# Editing a minibinder against ribosomal protein uS11

The starting design is a 67-residue helical minibinder aimed at uS11, a protein of the bacterial small ribosomal subunit.

Target: MSYKKKTKKQKRQIDSAIAHVKSTFNNTLVSITTEDGDVLLRSSSGALGFKGARKGTPFVASQIGTNLAKEMVAMGIKSLEVNLQGPGSGRDSIVRAFQSSGLNISTLRDVTPLPHNGCRAPKKRRV

Starting design: ESLRQRLIYELIDRYDEYRKKVSPSKAKIALDMGVDLVIKFVKSGNPKTFEEQKDRFFESMERIKNQ

In silico complex, binder last:
Amino acid sequence: MSYKKKTKKQKRQIDSAIAHVKSTFNNTLVSITTEDGDVLLRSSSGALGFKGARKGTPFVASQIGTNLAKEMVAMGIKSLEVNLQGPGSGRDSIVRAFQSSGLNISTLRDVTPLPHNGCRAPKKRRV
Amino acid sequence: ESLRQRLIYELIDRYDEYRKKVSPSKAKIALDMGVDLVIKFVKSGNPKTFEEQKDRFFESMERIKNQ
Repeated sequence: MSYKKKTKKQKRQIDSAIAHVKSTFNNTLVSITTEDGDVLLRSSSGALGFKGARKGTPFVASQIGTNLAKEMVAMGIKSLEVNLQGPGSGRDSIVRAFQSSGLNISTLRDVTPLPHNGCRAPKKRRV
Repeated sequence: ESLRQRLIYELIDRYDEYRKKVSPSKAKIALDMGVDLVIKFVKSGNPKTFEEQKDRFFESMERIKNQ
């Protein structure tokens, strides 16, 4: 018989999390993960019922951020890393929503992927 | 289709018309005010409060436009 009881005194409080914000042309997608990459929460403009070009607006992004922040605070999360990907206009708005909800933004990164093809680095353009 | 969604759509559409009529700096001020309004609405959930604050927001946008 295996012993499966965990020590109650060592309750796992998730103090920090990582927000992965993916801003596309007509959508905003957000995942909240642990440092290990386990997904805790997820939301998007479409999941909230928004449609069309309105899904990419700063106003919808602020709603997504506020809803997620409320859930993060309820889970005990106090510190948040934010990884921003893509050119969408909602980047400032979602960070503002997180901060307004009492989360401490420990790190803010732009993680937009660089293009890679099978030739040379794309930093130099030919005229 | 929720009441919240419709109220936010109205804000989006009215802001979009507003930003076409003003300088980028005025548009940014109005955007920040509108974002703060949405944050408050999502936190409170009170549609009556949101309607009142939305009316004040649009009045403020007009005042900024006329500066």

All structures and binding outcomes here are computed predictions, not measurements.

Two binder helices lie against the target. Helix 1 covers target Phe50, Arg54 and Phe59, while helix 2 reaches from target Pro58 and Phe59 across to Thr66, Arg96 and Ser101. Binder Asp13 and Asp36 form salt bridges with target Arg54 and Arg96, respectively. Each variant is built on the best design so far, called the working design.

## 1. I8V+Y9R+D13A+L31M

Binder Ile8 and Tyr9 rest on target Phe50, with Tyr9 also contacting Lys51 and Arg54. Binder Asp13 pairs with target Arg54, and Leu31 meets target Pro58 and Phe59. If these edits are made, binding is predicted to be poorer.

The salt bridge disappears, Arg9 hydrogen-bonds to the target's Gly49 backbone, and binder Gln5 loses its hold there. These losses may matter, but no single edit can be blamed.

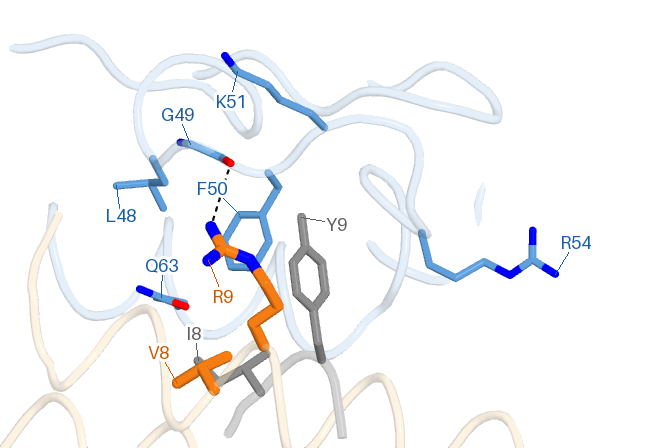
Y9R and I8V near target Gly49, Phe50 and Gln63, with old side chains gray, new ones orange and target residues blue. Each close-up shows one of several predicted models, with close polar atoms joined by dashes; the text counts only contacts that most of the models share.

## 2. R4E+Y9F+D13N+D36A

Binder Arg4 only grazes target Gln63 and Asn67, Tyr9 lies on target Phe50 and Arg54, and the aspartates supply the salt bridges. Against the working design, this combination likely ties on predicted binding, and it is not kept.

Both bridges go and Phe9 makes little contact, while Glu4 hydrogen-bonds to target Gln63. Either that gain offsets the losses, or the lost contacts contribute little.

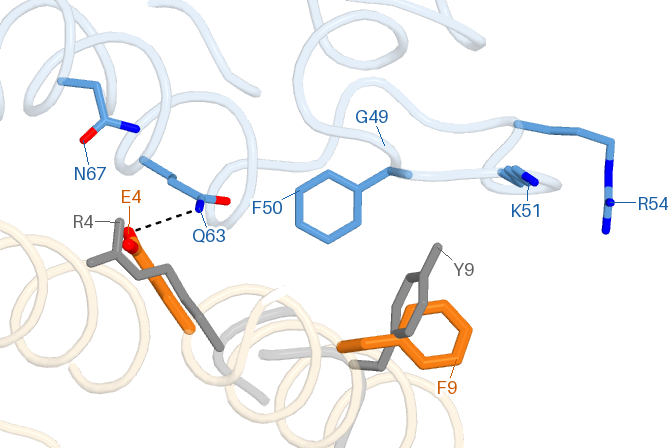
Y9F and R4E beside target Phe50, Arg54, Gln63 and Asn67.

## 3. Q5M+Y9L+D13I+L31W

Binder Gln5 and Tyr9 hydrogen-bond to the target backbone at Gly49 and Lys51, Asp13 pairs with target Arg54, and Leu31 sits against target Pro58 and Phe59. This variant is expected to bind far more weakly than the working design.

It has no reliable predicted placement. Stripping polar groups from helix 1 could be responsible, as could crowding by tryptophan.

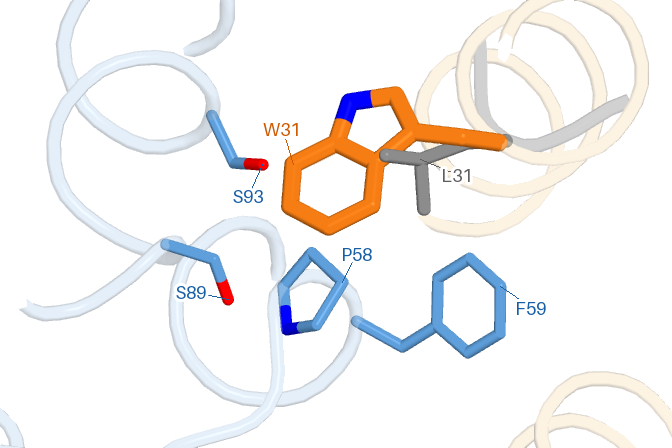
L31W with target Pro58, Phe59, Ser89 and Ser93.

## 4. I8T+V35A+D36N+K43D

Binder Ile8 touches target Phe50, and Val35 nestles among target Pro58, Phe59 and Ser93. Binder Asp36 pairs with target Arg96, while Lys43 reaches target Thr66, Ser100 and Ser101. These edits, applied together, are predicted to yield a much looser binder.

How the variant would sit is unclear. Shrinking the central Val35 is a plausible cause, though the other edits cannot be separated from it.

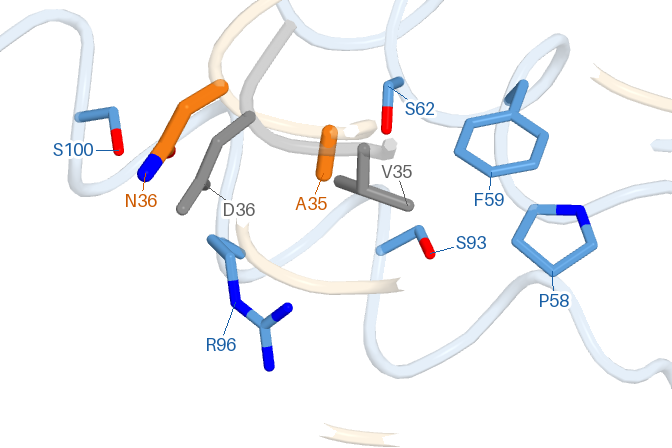
V35A and D36N near target Pro58, Phe59, Ser93 and Arg96.

## 5. Q5N

Binder Gln5 lies against target Gly49 and Phe50 and hydrogen-bonds to the Gly49 backbone. Think of Q5N as a neutral edit for predicted binding.

The shorter amide keeps its contact with target Phe50 and bonds to the Leu48 backbone instead, apparently an even trade. The starting design remains the working design.

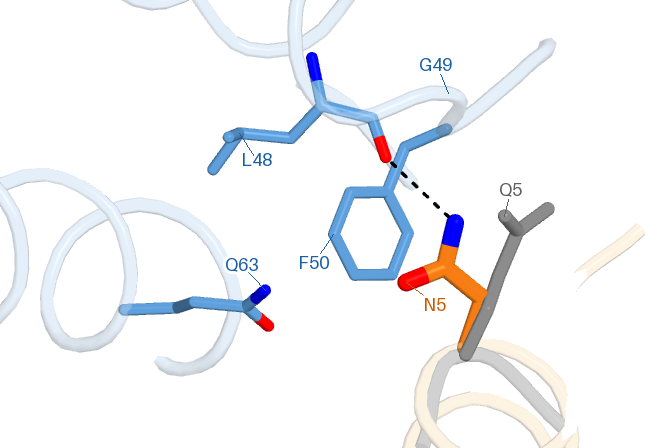
Q5N among target Leu48, Gly49, Phe50 and Gln63.

## 6. Y9G

Binder Tyr9 leans on target Phe50 and Arg54 and hydrogen-bonds to the Lys51 backbone. If it becomes glycine, binding is expected to be better, so Y9G is carried forward.

Gly9 only skims target Phe50 and Arg54, and the contacts don't explain the gain. Perhaps the bulky ring costs more to accommodate than its interactions repay.

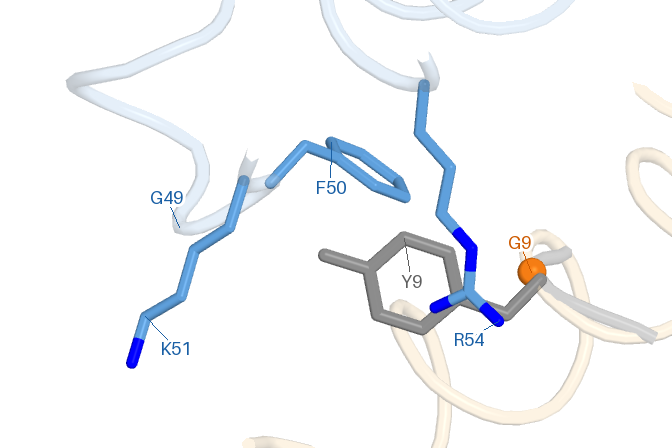
Y9G next to target Gly49, Phe50, Lys51 and Arg54.

## 7. I12V+V38I

Binder Ile12 fits against target Arg54 and Phe59, and Val38 against target Phe59 and Gln63. Compared with the working design, this pair is predicted to lose on binding.

Val12 no longer reaches target Arg54, while Ile38 adds a contact with target Ser62. Lost reach at position 12 may be the cost, although extra bulk at 38 could also contribute.

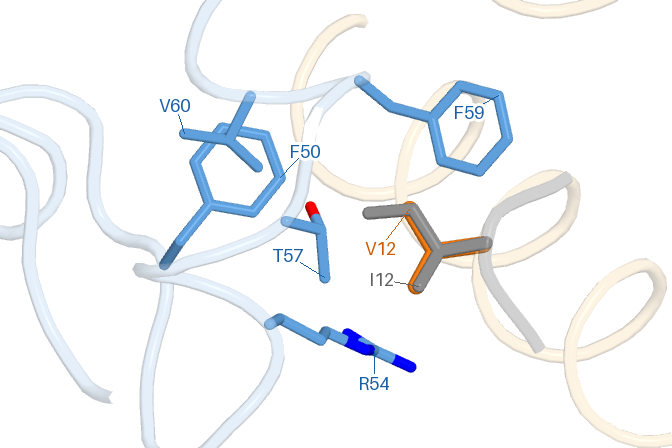
I12V with target Arg54, Thr57 and Phe59.

## 8. Y15L

Binder Tyr15 rests against target Phe59. The Y15L variant is predicted to show far weaker binding than the working design.

No dependable bound arrangement emerges. Leucine is hydrophobic too, so this spot seems to need something more from tyrosine, perhaps its reach or its flat aromatic face.

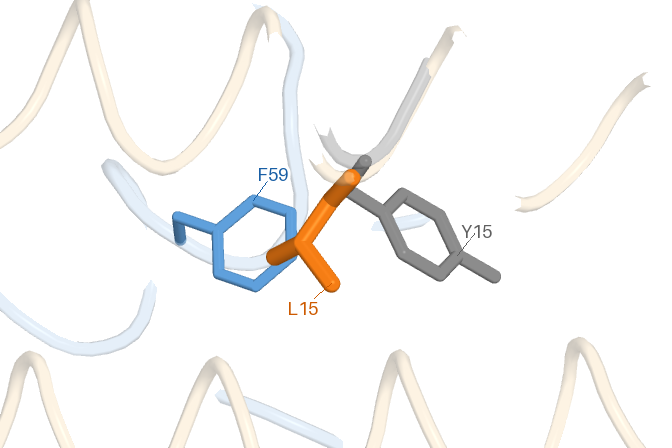
Y15L beside target Phe59, with the variant overlaid on the earlier design's pose.

## 9. R4Q+Q5N

Binder Arg4 brushes target Gln63 and Asn67, and Gln5 now lies on target Gly49 and Phe50 without its original hydrogen bond. Applied to this binder, R4Q+Q5N is expected to yield tighter binding, and both edits are kept.

Gln4 and Asn5 each hydrogen-bond to target Gln63, and Asn5 also engages the target's Leu48 backbone and Phe50. Amides both donate and accept hydrogen bonds, which may suit this polar patch. Q5N alone made no clear difference earlier, but that was before Y9G, so the credit cannot be cleanly assigned.

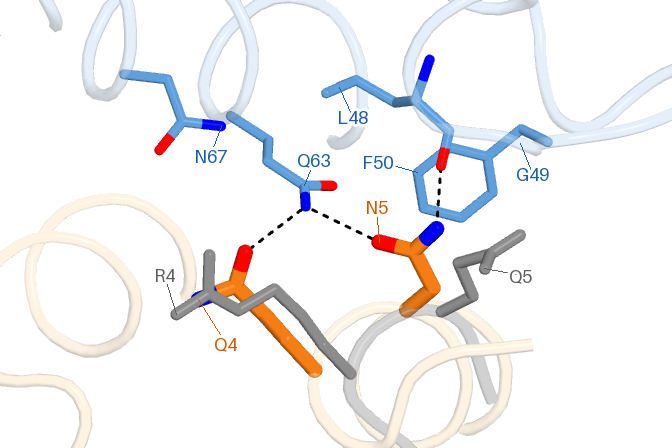
Q5N and R4Q near target Leu48, Phe50, Gln63 and Asn67.

## 10. I12A

Binder Ile12 still spans target Arg54 and Phe59. Think of I12A as a downgrade to predicted binding.

Ala12 makes only glancing contact with target Thr57 and Phe59. Like valine earlier, it falls short of target Arg54, suggesting that this space needs filling.

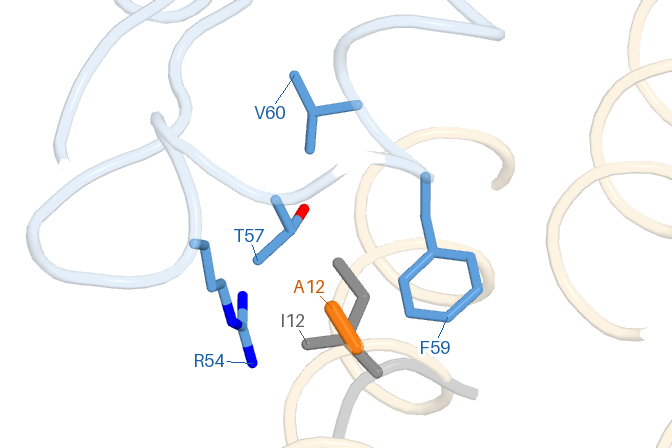
I12A among target Arg54, Thr57, Phe59 and Val60.

## 11. Q4F

Binder Gln4 hydrogen-bonds to target Gln63. If Q4F is made, binding is expected to be poorer.

Phe4 hardly meets target Gln63, and its ring cannot replace the amide's hydrogen bond, which probably explains the drop. A contact gained between binder Asp32 and target Arg96 does not make up for it.

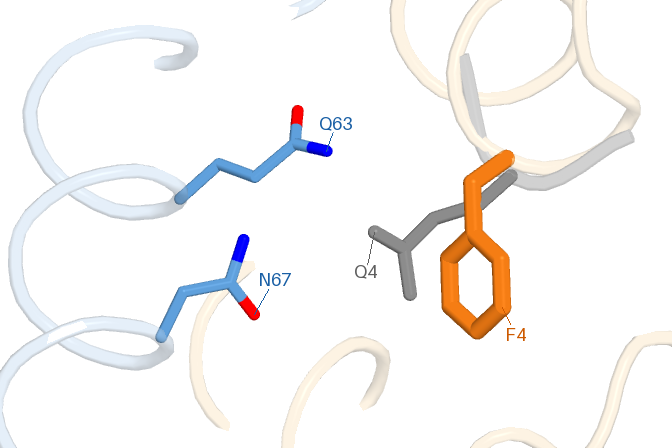
Q4F beside target Gln63 and Asn67.

## 12. I39P

Binder Ile39, in helix 2, sits against target Ser62, Arg96 and Ala97. Against the working design, I39P is predicted to lose on binding by a wide margin.

The variant cannot be placed on the target with any certainty. Proline lacks the backbone NH that a helix relies on, so it may distort helix 2 as well as remove useful packing.

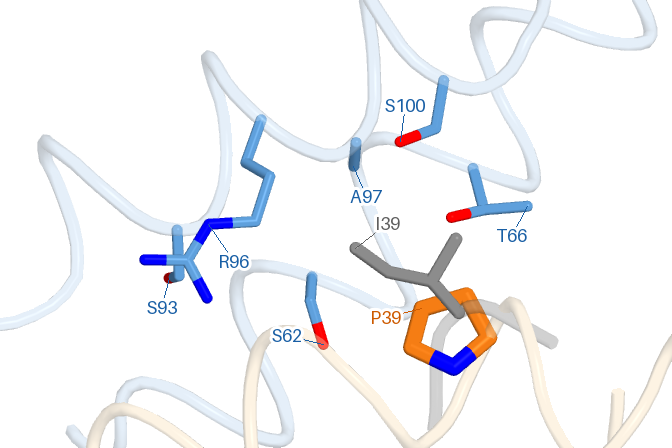
I39P near target Ser62, Arg96 and Ala97, with the variant overlaid on the earlier design's pose.

## 13. D16M+L31A+M33I+K43L

Binder Asp16 and Met33 have no lasting contact with the target. Leu31 touches target Pro58 and Phe59, and Lys43 meets target Thr66 and the Ser100 backbone. This variant is predicted to bind more strongly than the working design, which it replaces.

Met16 reaches target Ala53, and Leu43 lies against target Thr66, Lys70 and Ser101. Binder Gln4 adds packing with target Gln63 and a hydrogen bond to Asn67. Ala31 keeps only faint contact, and Ile33 stays off the interface. New nonpolar contacts and less positive charge near target Lys70 may help, but no edit is tested alone.

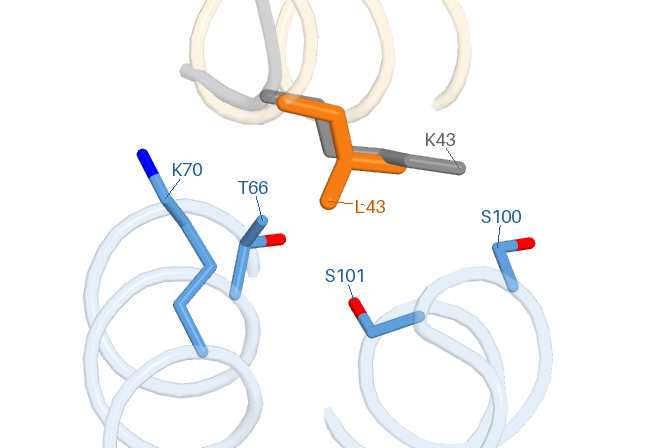
K43L with target Thr66, Lys70, Ser100 and Ser101.

## 14. K65A

Binder Lys65 sits in helix 3 and does not engage the target. K65A, applied here, yields a binder predicted to match the working design, and it is not adopted.

Ala65 is equally uninvolved, as expected for a position outside the interface.

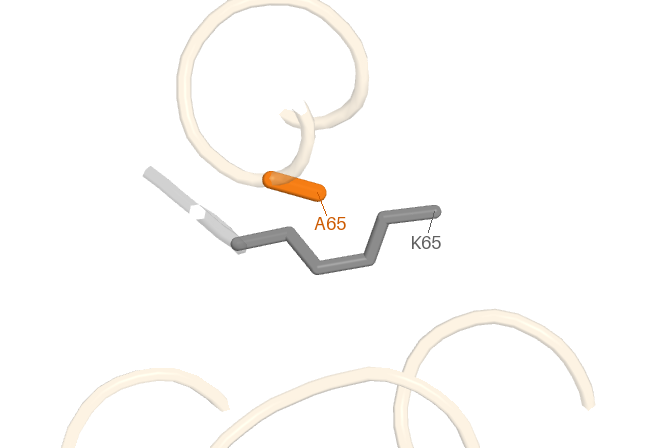
K65A, with no target residue close enough to be drawn.

## 15. Q4M+I12L

Binder Gln4 hydrogen-bonds to target Gln63 and Asn67, and Ile12 contacts target Arg54 and Phe59. Think of this pair as a large downgrade to predicted binding.

Met4 loses the hydrogen bonds, whereas Leu12 keeps isoleucine's partners and adds target Thr57. That points toward position 4, in line with Q4F, though leucine's different branching might also hurt.

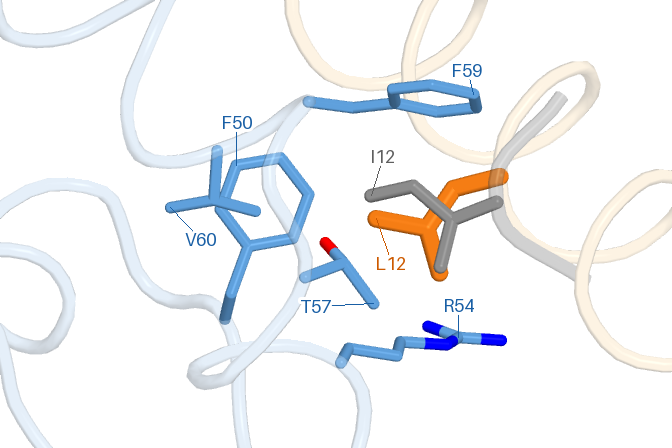
I12L near target Arg54, Thr57 and Phe59.

## 16. Y15N+I39Q

Binder Tyr15 lies on target Phe59, and Ile39 on target Ser62, Arg96 and Ala97. If both become amides, binding is predicted to be far poorer.

There is no trustworthy complex to inspect. Polar groups probably substitute badly for the nonpolar packing here, and both positions have already been sensitive to single edits.

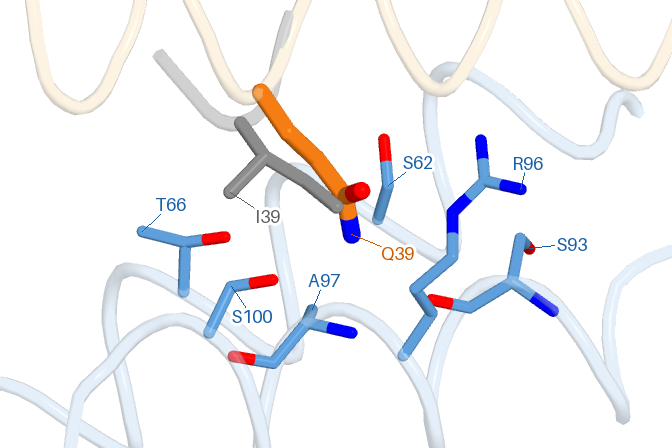
I39Q near target Ser62, Arg96 and Ala97, with the variant overlaid on the earlier design's pose.

## 17. R19E

Binder Arg19, in helix 1, has no persistent partner on the target. Against the working design, R19E is expected to tie on binding, so arginine stays.

Glu19 finds no partner either. Although the target is rich in basic residues, an unpaired negative charge here seems to offer little.

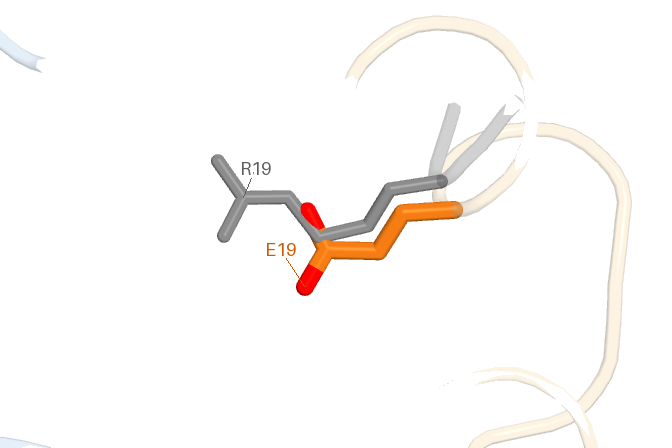
R19E, with no target residue near enough to appear.

## 18. Q4K+L11A

Binder Gln4 bonds to target Gln63 and Asn67, and Leu11 presses on target Phe59. This variant is expected to show much weaker binding than the working design.

Neither new residue holds a contact, and the binder shifts. Its Met16 leaves target Ala53, and its Val42 leaves target Gln63. Losing a polar and a hydrophobic anchor together probably unseats it.

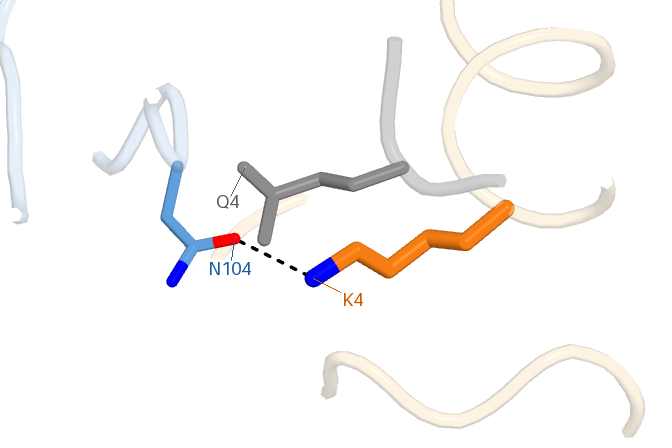
Q4K and target Asn104, with the old binder overlaid on the new pose.

## The resulting design

The best design overall is variant 13, which carries R4Q+Q5N+Y9G+D16M+L31A+M33I+K43L. It is predicted to bind far better than the start, and its interface is modelled with confidence.

Final design: ESLQNRLIGELIDRYMEYRKKVSPSKAKIAADIGVDLVIKFVLSGNPKTFEEQKDRFFESMERIKNQ

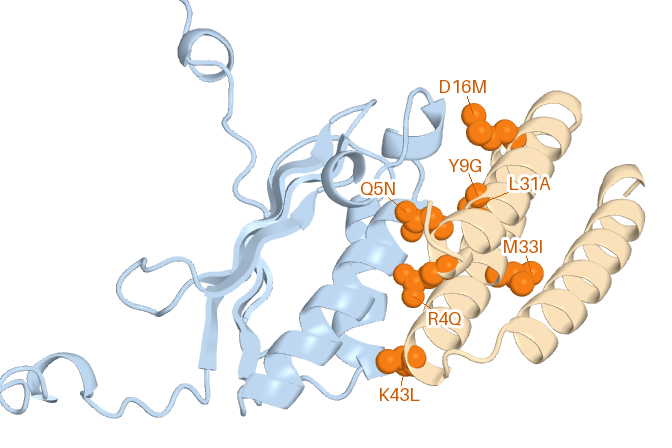
The final complex, with the target pale blue, the binder pale orange and side chains that differ from the start as orange spheres.

## What this target wants from a binder

The predictions favor a hydrophobic cradle around target Phe59, formed by binder Leu11, Ile12, Tyr15, Val35 and Val38, with Ile39 extending it toward target Arg96 and Ala97. Single edits support tyrosine at 15 and isoleucine at 12 and 39. Evidence for the other positions comes from contacts and combined edits.

Beside this core, they favor neutral amides at binder positions 4 and 5, hydrogen-bonding to target Gln63, Asn67 and the Leu48 backbone, and glycine over tyrosine at binder position 9. Nonpolar Met16 and Leu43 cover the edges near target Ala53 and Thr66, though their support comes only as part of a group. Binder Asp13 keeps its bridge to target Arg54, but the starting salt bridges appear replaceable in at least one combination.

The predictions argue against shrinking the core side chains or making them polar, putting proline in helix 2, and giving up the amide at position 4. Changing charges off the interface, at binder positions 19 and 65, brings no predicted gain.